Antibody Fv substitutions against Enhancer of rudimentary homolog

The target is Enhancer of rudimentary homolog from the mojavensis species complex: MPHIIVLLQSTHHWASRTYLEYESIDDCMDALCRIFEGFMRLKNLYVDNKNYLLELFNFLDTLEDISCVVMQGDSNMYTPHNKLWIKEQLFLRLDRLDCDGMGY

The starting Fv, numbered sequentially along each chain: VH: QVQLQQSGPGLVKPSQTLSLTCGISGDSITKDDIIWNWLRQSPSRGLEWLGRTYYDSGWYNDYAVSMKSRITINPDTSRNQFSLQLNSVTPEDTAVYYCARDTLGTDDEIIRGFDVWGRGTLVTVSS VL: QSVLTQPPSASGTPGQRVTISCSGSSSNTGSNSVNWYQQVPGKPPKLLIYYSSNRPSGVSDRFSGSKSGTSASLAISGLQSEDEADYYCEAFDSSGTYSVFGGGTKLTVL

Here is the predicted structure of the unmutated complex.
């Protein structure tokens, strides 16, 4: 069973709903960064290292919806978390990597 | 400009409930990616984060582990304010209490920092 | 207990540079990114540095922050008498929700 499941709707259209499964919160946060960087490459845009977190958060705000559920250890149940929680986890992940203004 | 106006009594007897209010001007309490916090400061314990409330498609609260059994933070959208209730106070709860804003928002220059503070309210717990 | 360690005091003379350290000391501390606050007596704290090295608008470039590993530093160049204040470091814990503060450093301008 995945540790975290991200629930995502990229546009107003219901068919844009999808989910992504990861084995850890760190893997999930790294994957969200890769998705953001891929989106920027498709738009022929550079991500400034000084503004990486702000641009990443701007990207998340362009999504119609994003949330996740995280496995509660021994209960085999999942706790829901909102977009603000996801932003906080991204902040922590990037800070631990010592990557203020991190590039591609 | 965002300003925070604190109010509430400065003297509370032991075992009673401490109640404070923080009014917000220049911002909406429901603004996305804004987090409304209570902190306190005493000579013996320094600055301590107590808890927070914020709106993200509904209201959410988080409390410091040491305070969870005694603390409640309530938003009031109609008055654009949020409150602190701390139950069963002792003299060790004597402190200056602050409300403060923290932001993750894209419209603000600052990411994760208490950038706006109330003026503080000294609350003394004594008989 | 605070998980962030600061010296209790620091001093300097006008025009000099002073540094104030802040270090994480616990294996359960989550964030190494550090904010700095200046507190003049009788006033609330004022955000001085966020995300280890950024200055909010209106904060003098005499104030600078840096981070190396689990340690952060606030530097004040061109020290002035109005810099006499308490300085606090702050970081979010491993959950990203909870703030922890250092014990504060009282800066005296001689």
């Amino acid at each position: 069973m995945p540790h975290i499941i991200v629930l995502l709707q990229s546009t107003h259209h219901w068919a844009s709903r999808t989910y992504l499964e990861y084995e850890s919160i760190d893997d999930c946060m790294d994957a969200l960064c890769r998705i953001f960087e891929g989106f920027m490459r498709l738009k022929n845009l550079y991500v400034d290292n000084k503004n990486y977190l702000l641009e990443l958060f701007n990207f998340l705000d362009t999504l119609e919806d994003i949330s996740c559920v995280v496995m509660q250890g021994d209960s085999n149940m999942y706790t829901p978390h909102n977009k603000l929680w996801i932003k906080e986890q991204l902040f922590l992940r990037l800070d631990r990597l010592d990557c203020d203004g991190m590039g591609y | 400009q965002v300003q925070l106006q604190q109010s509430g009594p400065g003297l509370v007897k032991p075992s009673q409930t401490l109640s404070l209010t923080c009014g917000i001007s220049g911002d909406s309490i429901t603004k996305d990616d804004i987090i409304w916090n209570w902190l306190r400061q005493s000579p013996s314990r320094g600055l301590e984060w107590l808890g927070r409330t914020y709106y993200d498609s509904g209201w959410y609260n988080d409390y410091a582990v040491s305070m969870k059994s005694r603390i409640t933070i309530n938003p009031d959208t109609s008055r654009n304010q949020f409150s602190l209730q701390l139950n069963s106070v002792t003299p060790e709860d004597t402190a200056v209490y602050y409300c403060a804003r923290d932001t993750l928002g894209t419209d603000d220059e600052i990411i994760r920092g208490f950038d706006v503070w109330g003026r503080g309210t000294l609350v003394t717990v004594s008989s | 207990q605070s998980v962030l360690t600061q010296p209790p005091s620091a001093s300097g003379t006008p025009g000099q540079r002073v540094t104030i350290s802040c270090s994480g000391s616990s294996s359960n501390t989550g964030s190494n990114s550090v904010n700095w606050y200046q507190q003049v007596p009788g006033k609330p704290p004022k955000l001085l540095i966020y995300y280890s090295s950024n200055r909010p608008s209106g904060v003098s470039d005499r104030f600078s922050g840096s981070k190396s590993g689990t340690s952060a530093s606030l530097a004040i160049s061109g020290l002035q008498s109005e810099d006499e204040a308490d300085y606090y470091c702050e970081a979010f814990d491993s959950s990203g929700t909870y703030s922890v503060f250092g014990g504060g450093t009282k800066l005296t301008v001689l």

All structures and effects on binding here are computed predictions, not measurements.

1. The first mutant combines heavy-chain Asp33 to Lys, heavy-chain Tyr60 to His and light-chain Tyr51 to Phe. It should bind much less tightly than the parent sequence, here the starting design. In the parent, Asp33 forms a salt bridge with target Lys87, while Tyr60 and Tyr51 rest against target Asn82 and Phe91. The mutant has no reliable pose. Putting lysine opposite lysine is a plausible cause, but the substitutions cannot be separated.

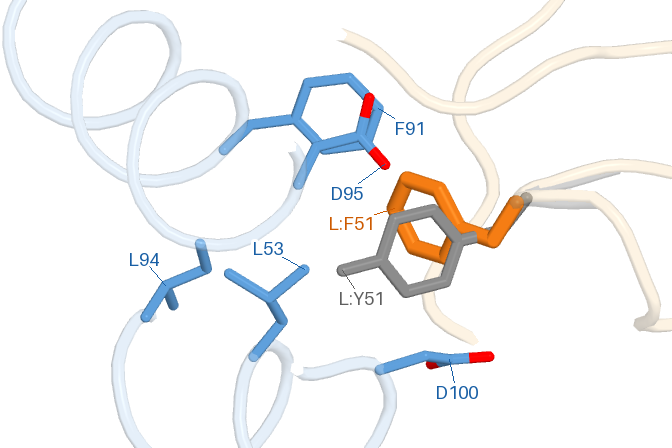
Light-chain Tyr51 to Phe, overlaid on the parent's pose near target Phe91 and Asp95, with the old side chain gray, the new one orange and target residues blue. These views use one predicted model apiece and draw its polar contacts as dashes; the discussion ignores those that don't recur across predictions.

2. With heavy-chain Ile35 to Ser, heavy-chain Leu104 to Glu and light-chain Phe92 to Ile, predicted affinity comes out far behind the parent's, and the model cannot settle on a complex. Ile35 and Leu104 normally cover target Leu84, with Leu104 also reaching target Phe57 and Glu88; Phe92 only grazes target Phe91. Polar replacements probably suit this greasy patch poorly, especially an acid beside Glu88.

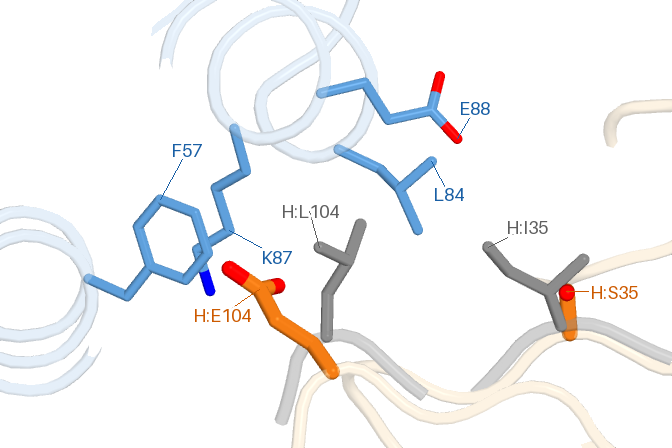
Heavy-chain Leu104 to Glu and Ile35 to Ser, overlaid on the parent's pose near target Phe57, Leu84 and Glu88.

3. Light-chain Gly30 to Tyr, Tyr51 to Leu and Gly96 to Tyr together produce looser predicted binding. Leu51 keeps the contact with target Phe91, Tyr96 now leans on target Phe91 and Leu92, and Tyr30 brushes target Arg96. Heavy-chain Thr106 also picks up target Leu54. These added contacts do not explain the loss.

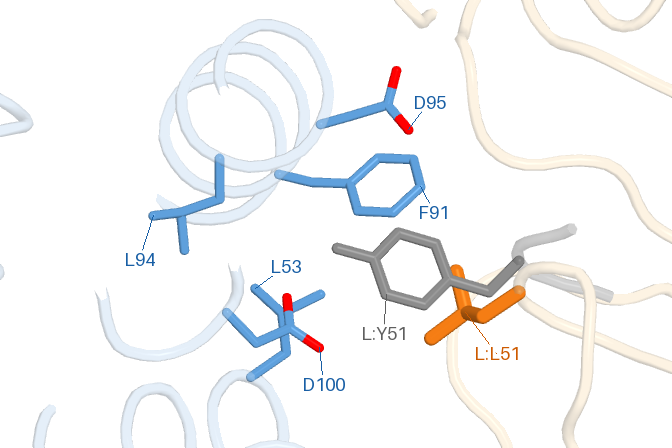
Light-chain Tyr51 to Leu beside target Leu53, Phe91 and Asp95.

4. In terms of predicted binding, heavy-chain Asp33 to Glu alone is a large step backward, leaving no dependable pose. Asp33 pairs with target Lys87 while sitting close to target Asp61. Glutamate keeps the charge but adds a methylene, which may misplace the carboxylate between an attractive neighbor and a repulsive one. The same charge is evidently not enough.

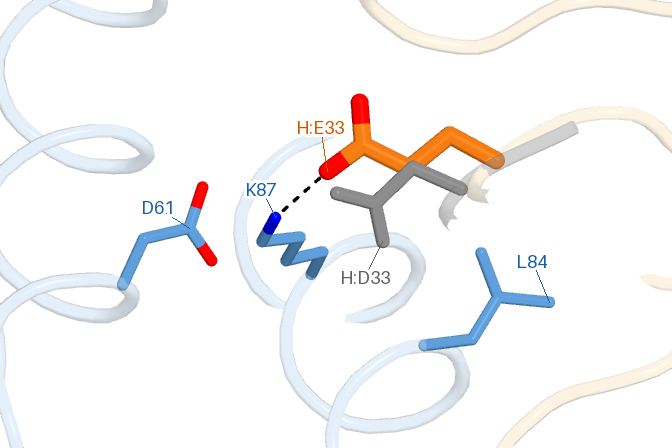
Heavy-chain Asp33 to Glu with target Asp61, Leu84 and Lys87.

5. The mutant with heavy-chain Arg52 to Leu, heavy-chain Arg112 to Leu and light-chain Ser33 to Pro is expected to bind far more weakly. In the parent, both arginines form salt bridges with target Glu88, and the Ser33 backbone hydrogen-bonds to target Asp95. Leucine cannot pair with an acid and proline has no backbone NH to donate, so any of these could account for the uncertain docking.

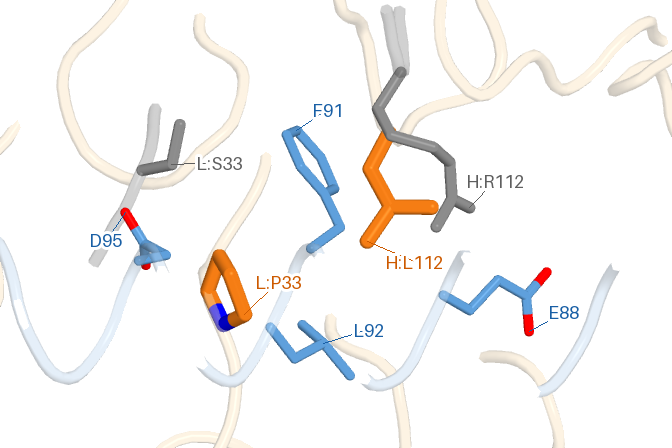
Heavy-chain Arg112 to Leu and light-chain Ser33 to Pro near target Glu88, Phe91 and Asp95.

6. For heavy-chain Tyr54 to Arg, heavy-chain Leu104 to Phe and light-chain Ser31 to Asp, computed affinity falls well behind, with no trustworthy pose. Tyr54 had hydrogen-bonded to target Asn82 and shared target Leu84 with Leu104. Ser31 had hydrogen-bonded to target Asp95, which an aspartate would tend to repel. Whether the bulkier Phe104 also hurts is unresolved.

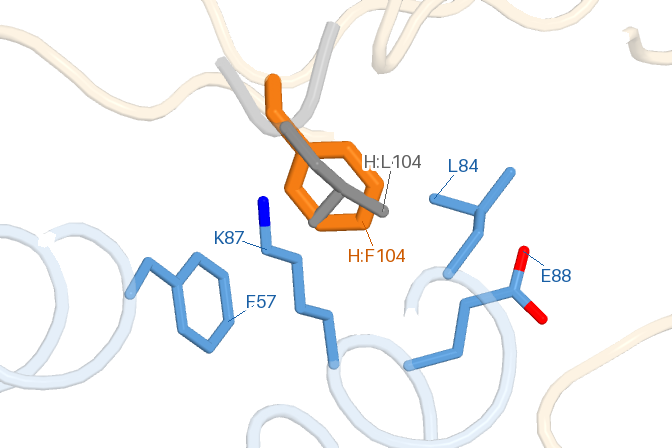
Heavy-chain Leu104 to Phe among target Phe57, Leu84, Lys87 and Glu88.

7. Heavy-chain Ile35 to Lys, Asp56 to Ser and Leu104 to Glu give much looser modelled binding and no convincing complex. Charged side chains replace the two aliphatic ones against target Leu84, where burying them is likely costly. The mutant also gives up Asp56, which touches target Asn82 and hydrogen-bonds to the backbone of target Lys83 and Leu84.

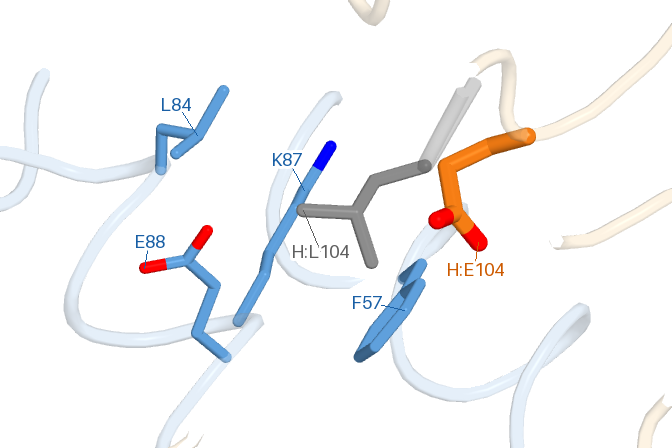
Heavy-chain Leu104 to Glu, overlaid on the parent's pose near target Phe57, Leu84 and Glu88.

8. Light-chain Asn32 to Arg is a predicted improvement over the parent. The backbone hydrogen bond to target Asp95 survives, and the longer side chain now lies along target Arg96 and Cys99. Light-chain Phe92 also settles against target Phe91. The extra packing seems to outweigh having two positive charges close together. This mutant becomes the parent sequence.

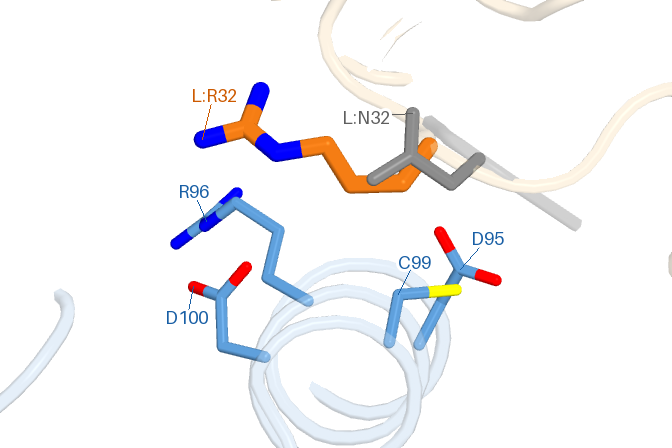
Light-chain Asn32 to Arg with target Asp95, Arg96, Cys99 and Asp100.

9. The mutant carrying heavy-chain Arg52 to Tyr, heavy-chain Asp108 to Glu and light-chain Ser31 to Ile should bind far less tightly than the new parent. Its placement on the target is uncertain. Asp108 and Ser31 only skim the target in this parent, so the lost salt bridge from Arg52 to target Glu88 is the likeliest cause, though it is not tested alone.

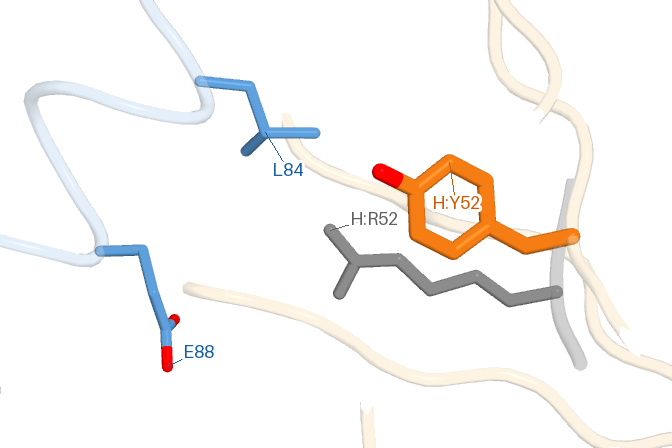
Heavy-chain Arg52 to Tyr beside target Leu84 and Glu88.

10. With heavy-chain Ile35 to Thr, heavy-chain Arg112 to Phe and light-chain Thr97 to Ser, predicted affinity comes out ahead. Position 112 loses its salt bridge to target Glu88, but the ring lies against that residue and target Phe57 and Phe91. Aromatic packing may be a good trade while Arg52 remains to pair with the acid. Thr35 loosens on target Leu84, and Ser97 loses a faint contact with target Glu88. Elsewhere, light-chain Phe92 gains target Glu88 and Leu92, and a backbone hydrogen bond appears between light-chain Asn28 and target Arg96 as one between light-chain Ser95 and target Gln89 disappears. Credit cannot be assigned, and all three substitutions carry forward.

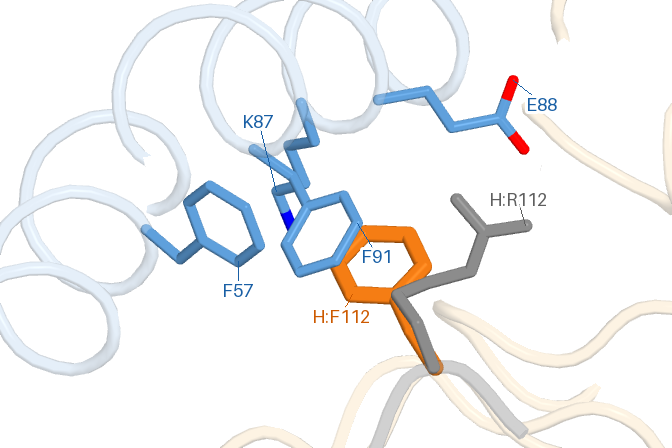
Heavy-chain Arg112 to Phe with target Phe57, Glu88 and Phe91.

11. Heavy-chain Ile110 to Val, light-chain Arg32 to Leu and light-chain Ser94 to Gly produce weaker computed binding than the parent. Val110 still meets target Leu53, Leu54 and Phe57. Leu32 keeps the backbone bond and packing of Arg32, but not the salt bridge it makes to target Asp100 in this parent. Gly94 drops a hydrogen bond to target Gln89. The two polar losses are the natural suspects.

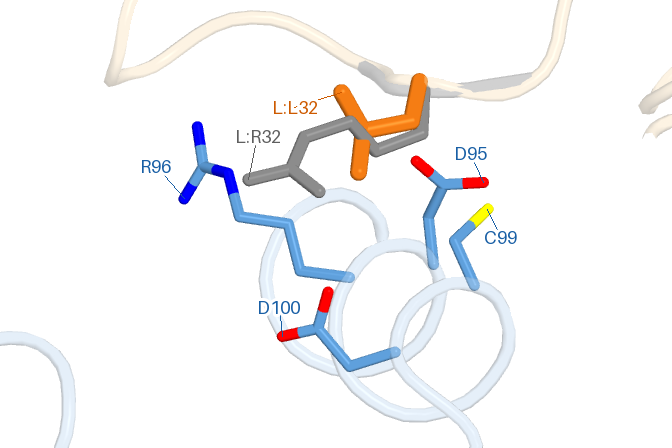
Light-chain Arg32 to Leu near target Asp95, Arg96, Cys99 and Asp100.

12. Heavy-chain Phe112 to Ile, on its own, is a major setback for predicted binding. Isoleucine holds target Phe91 but no longer reaches target Phe57 or Glu88, and light-chain Asn28 and Arg32 lose their hold on target Arg96. Hydrophobicity alone apparently does not suffice: the site seems to need reach, which arginine and phenylalanine both provide.

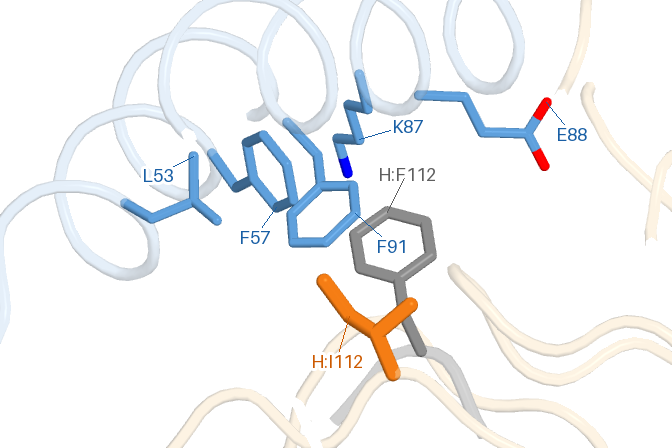
Heavy-chain Phe112 to Ile with target Phe57, Glu88 and Phe91.

13. The mutant with heavy-chain Leu104 to Arg, heavy-chain Phe112 to Thr and light-chain Phe92 to Trp should bind much more weakly, and no clear pose emerges. Arginine brings a positive charge to where Leu104 touches target Leu84 and Lys87. Threonine is probably too short to replace the ring at 112, and tryptophan may crowd the spot where Phe92 meets target Glu88 and Leu92.

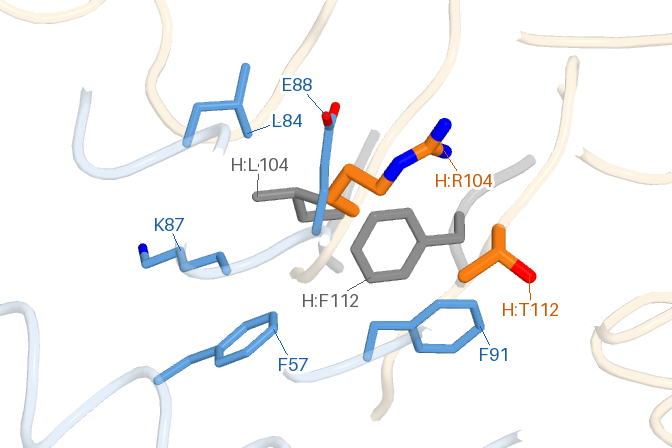
Heavy-chain Leu104 to Arg and Phe112 to Thr near target Phe57, Leu84, Lys87 and Phe91.

14. For heavy-chain Gly105 to Val, heavy-chain Ile110 to Val and light-chain Ser33 to Ala, modelled affinity beats the parent's. Val105 reaches target Phe57 where glycine made no lasting contact, and Val110 adds target Phe91 to Leu53, Leu54 and Phe57. Ala33 loses the side-chain hydrogen bond to target Asp95 but keeps the backbone one. Light-chain Lys67 gains a salt bridge to that aspartate, and heavy-chain Thr35 closes on target Leu84. Fuller coverage of the hydrophobic patch is a reasonable explanation, though no substitution is isolated. All three enter the parent sequence.

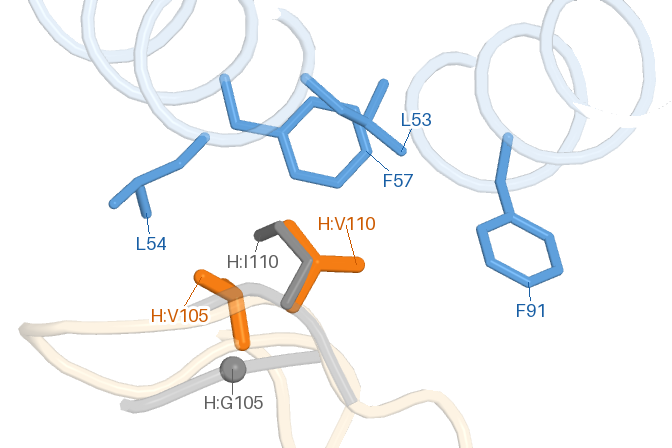
Heavy-chain Ile110 to Val and Gly105 to Val against target Leu53, Leu54, Phe57 and Phe91.

15. Light-chain Ser94 to Gly alone produces looser predicted binding. The hydrogen bond to target Gln89 goes, leaving only glancing contact with that residue and target Leu92. The hydroxyl appears useful, although glycine may also make the loop floppier. This substitution could account for some of the loss in mutant 11.

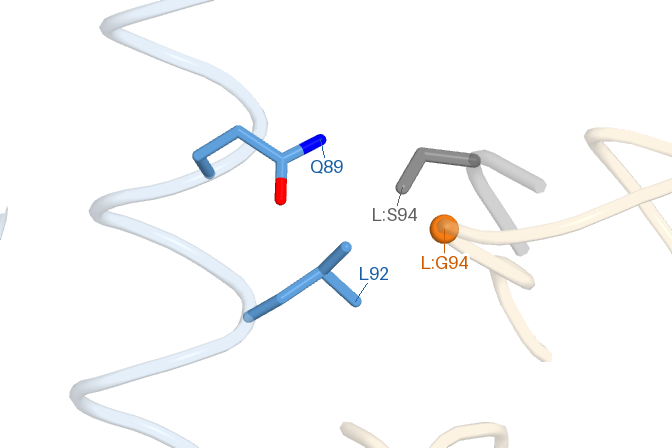
Light-chain Ser94 to Gly beside target Gln89 and Leu92.

The best design is mutant 14, which has a confidently modelled interface and is predicted to bind far better than the start: VH: QVQLQQSGPGLVKPSQTLSLTCGISGDSITKDDITWNWLRQSPSRGLEWLGRTYYDSGWYNDYAVSMKSRITINPDTSRNQFSLQLNSVTPEDTAVYYCARDTLVTDDEVIFGFDVWGRGTLVTVSS VL: QSVLTQPPSASGTPGQRVTISCSGSSSNTGSRAVNWYQQVPGKPPKLLIYYSSNRPSGVSDRFSGSKSGTSASLAISGLQSEDEADYYCEAFDSSGSYSVFGGGTKLTVL

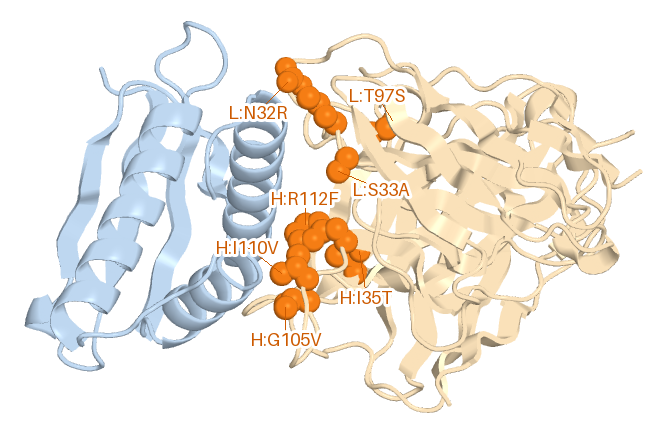
The final complex, with the target pale blue, the binder pale orange and side chains that differ from the start as orange spheres.

The predictions favor nonpolar cover for the target's helical patch of Leu53, Leu54, Phe57, Leu84 and Phe91. The heavy chain supplies it with an aromatic ring at 112, valines at 105 and 110, Leu104 and Thr35, helped by light-chain Tyr51 and Phe92.

Around that patch, they favor well-placed polar partners. Heavy-chain Asp33 pairs with target Lys87 and heavy-chain Arg52 with target Glu88, while heavy-chain Tyr54, Asp56 and Tyr60 gather around target Asn82. On the light chain, Ser94 bonds to target Gln89, the backbone at 32 and 33 holds target Asp95, the long Arg32 side chain reaches target Cys99, and framework Lys67 pairs with target Asp95 and Asp98.

The clearest things to avoid, each predicted to weaken binding alone, are lengthening heavy-chain Asp33 to Glu, shrinking heavy-chain Phe112 to Ile and stripping light-chain Ser94 to Gly. Charged residues facing target Leu84 and replacements for heavy-chain Arg52 also look unfavorable, though that evidence comes only from combined substitutions.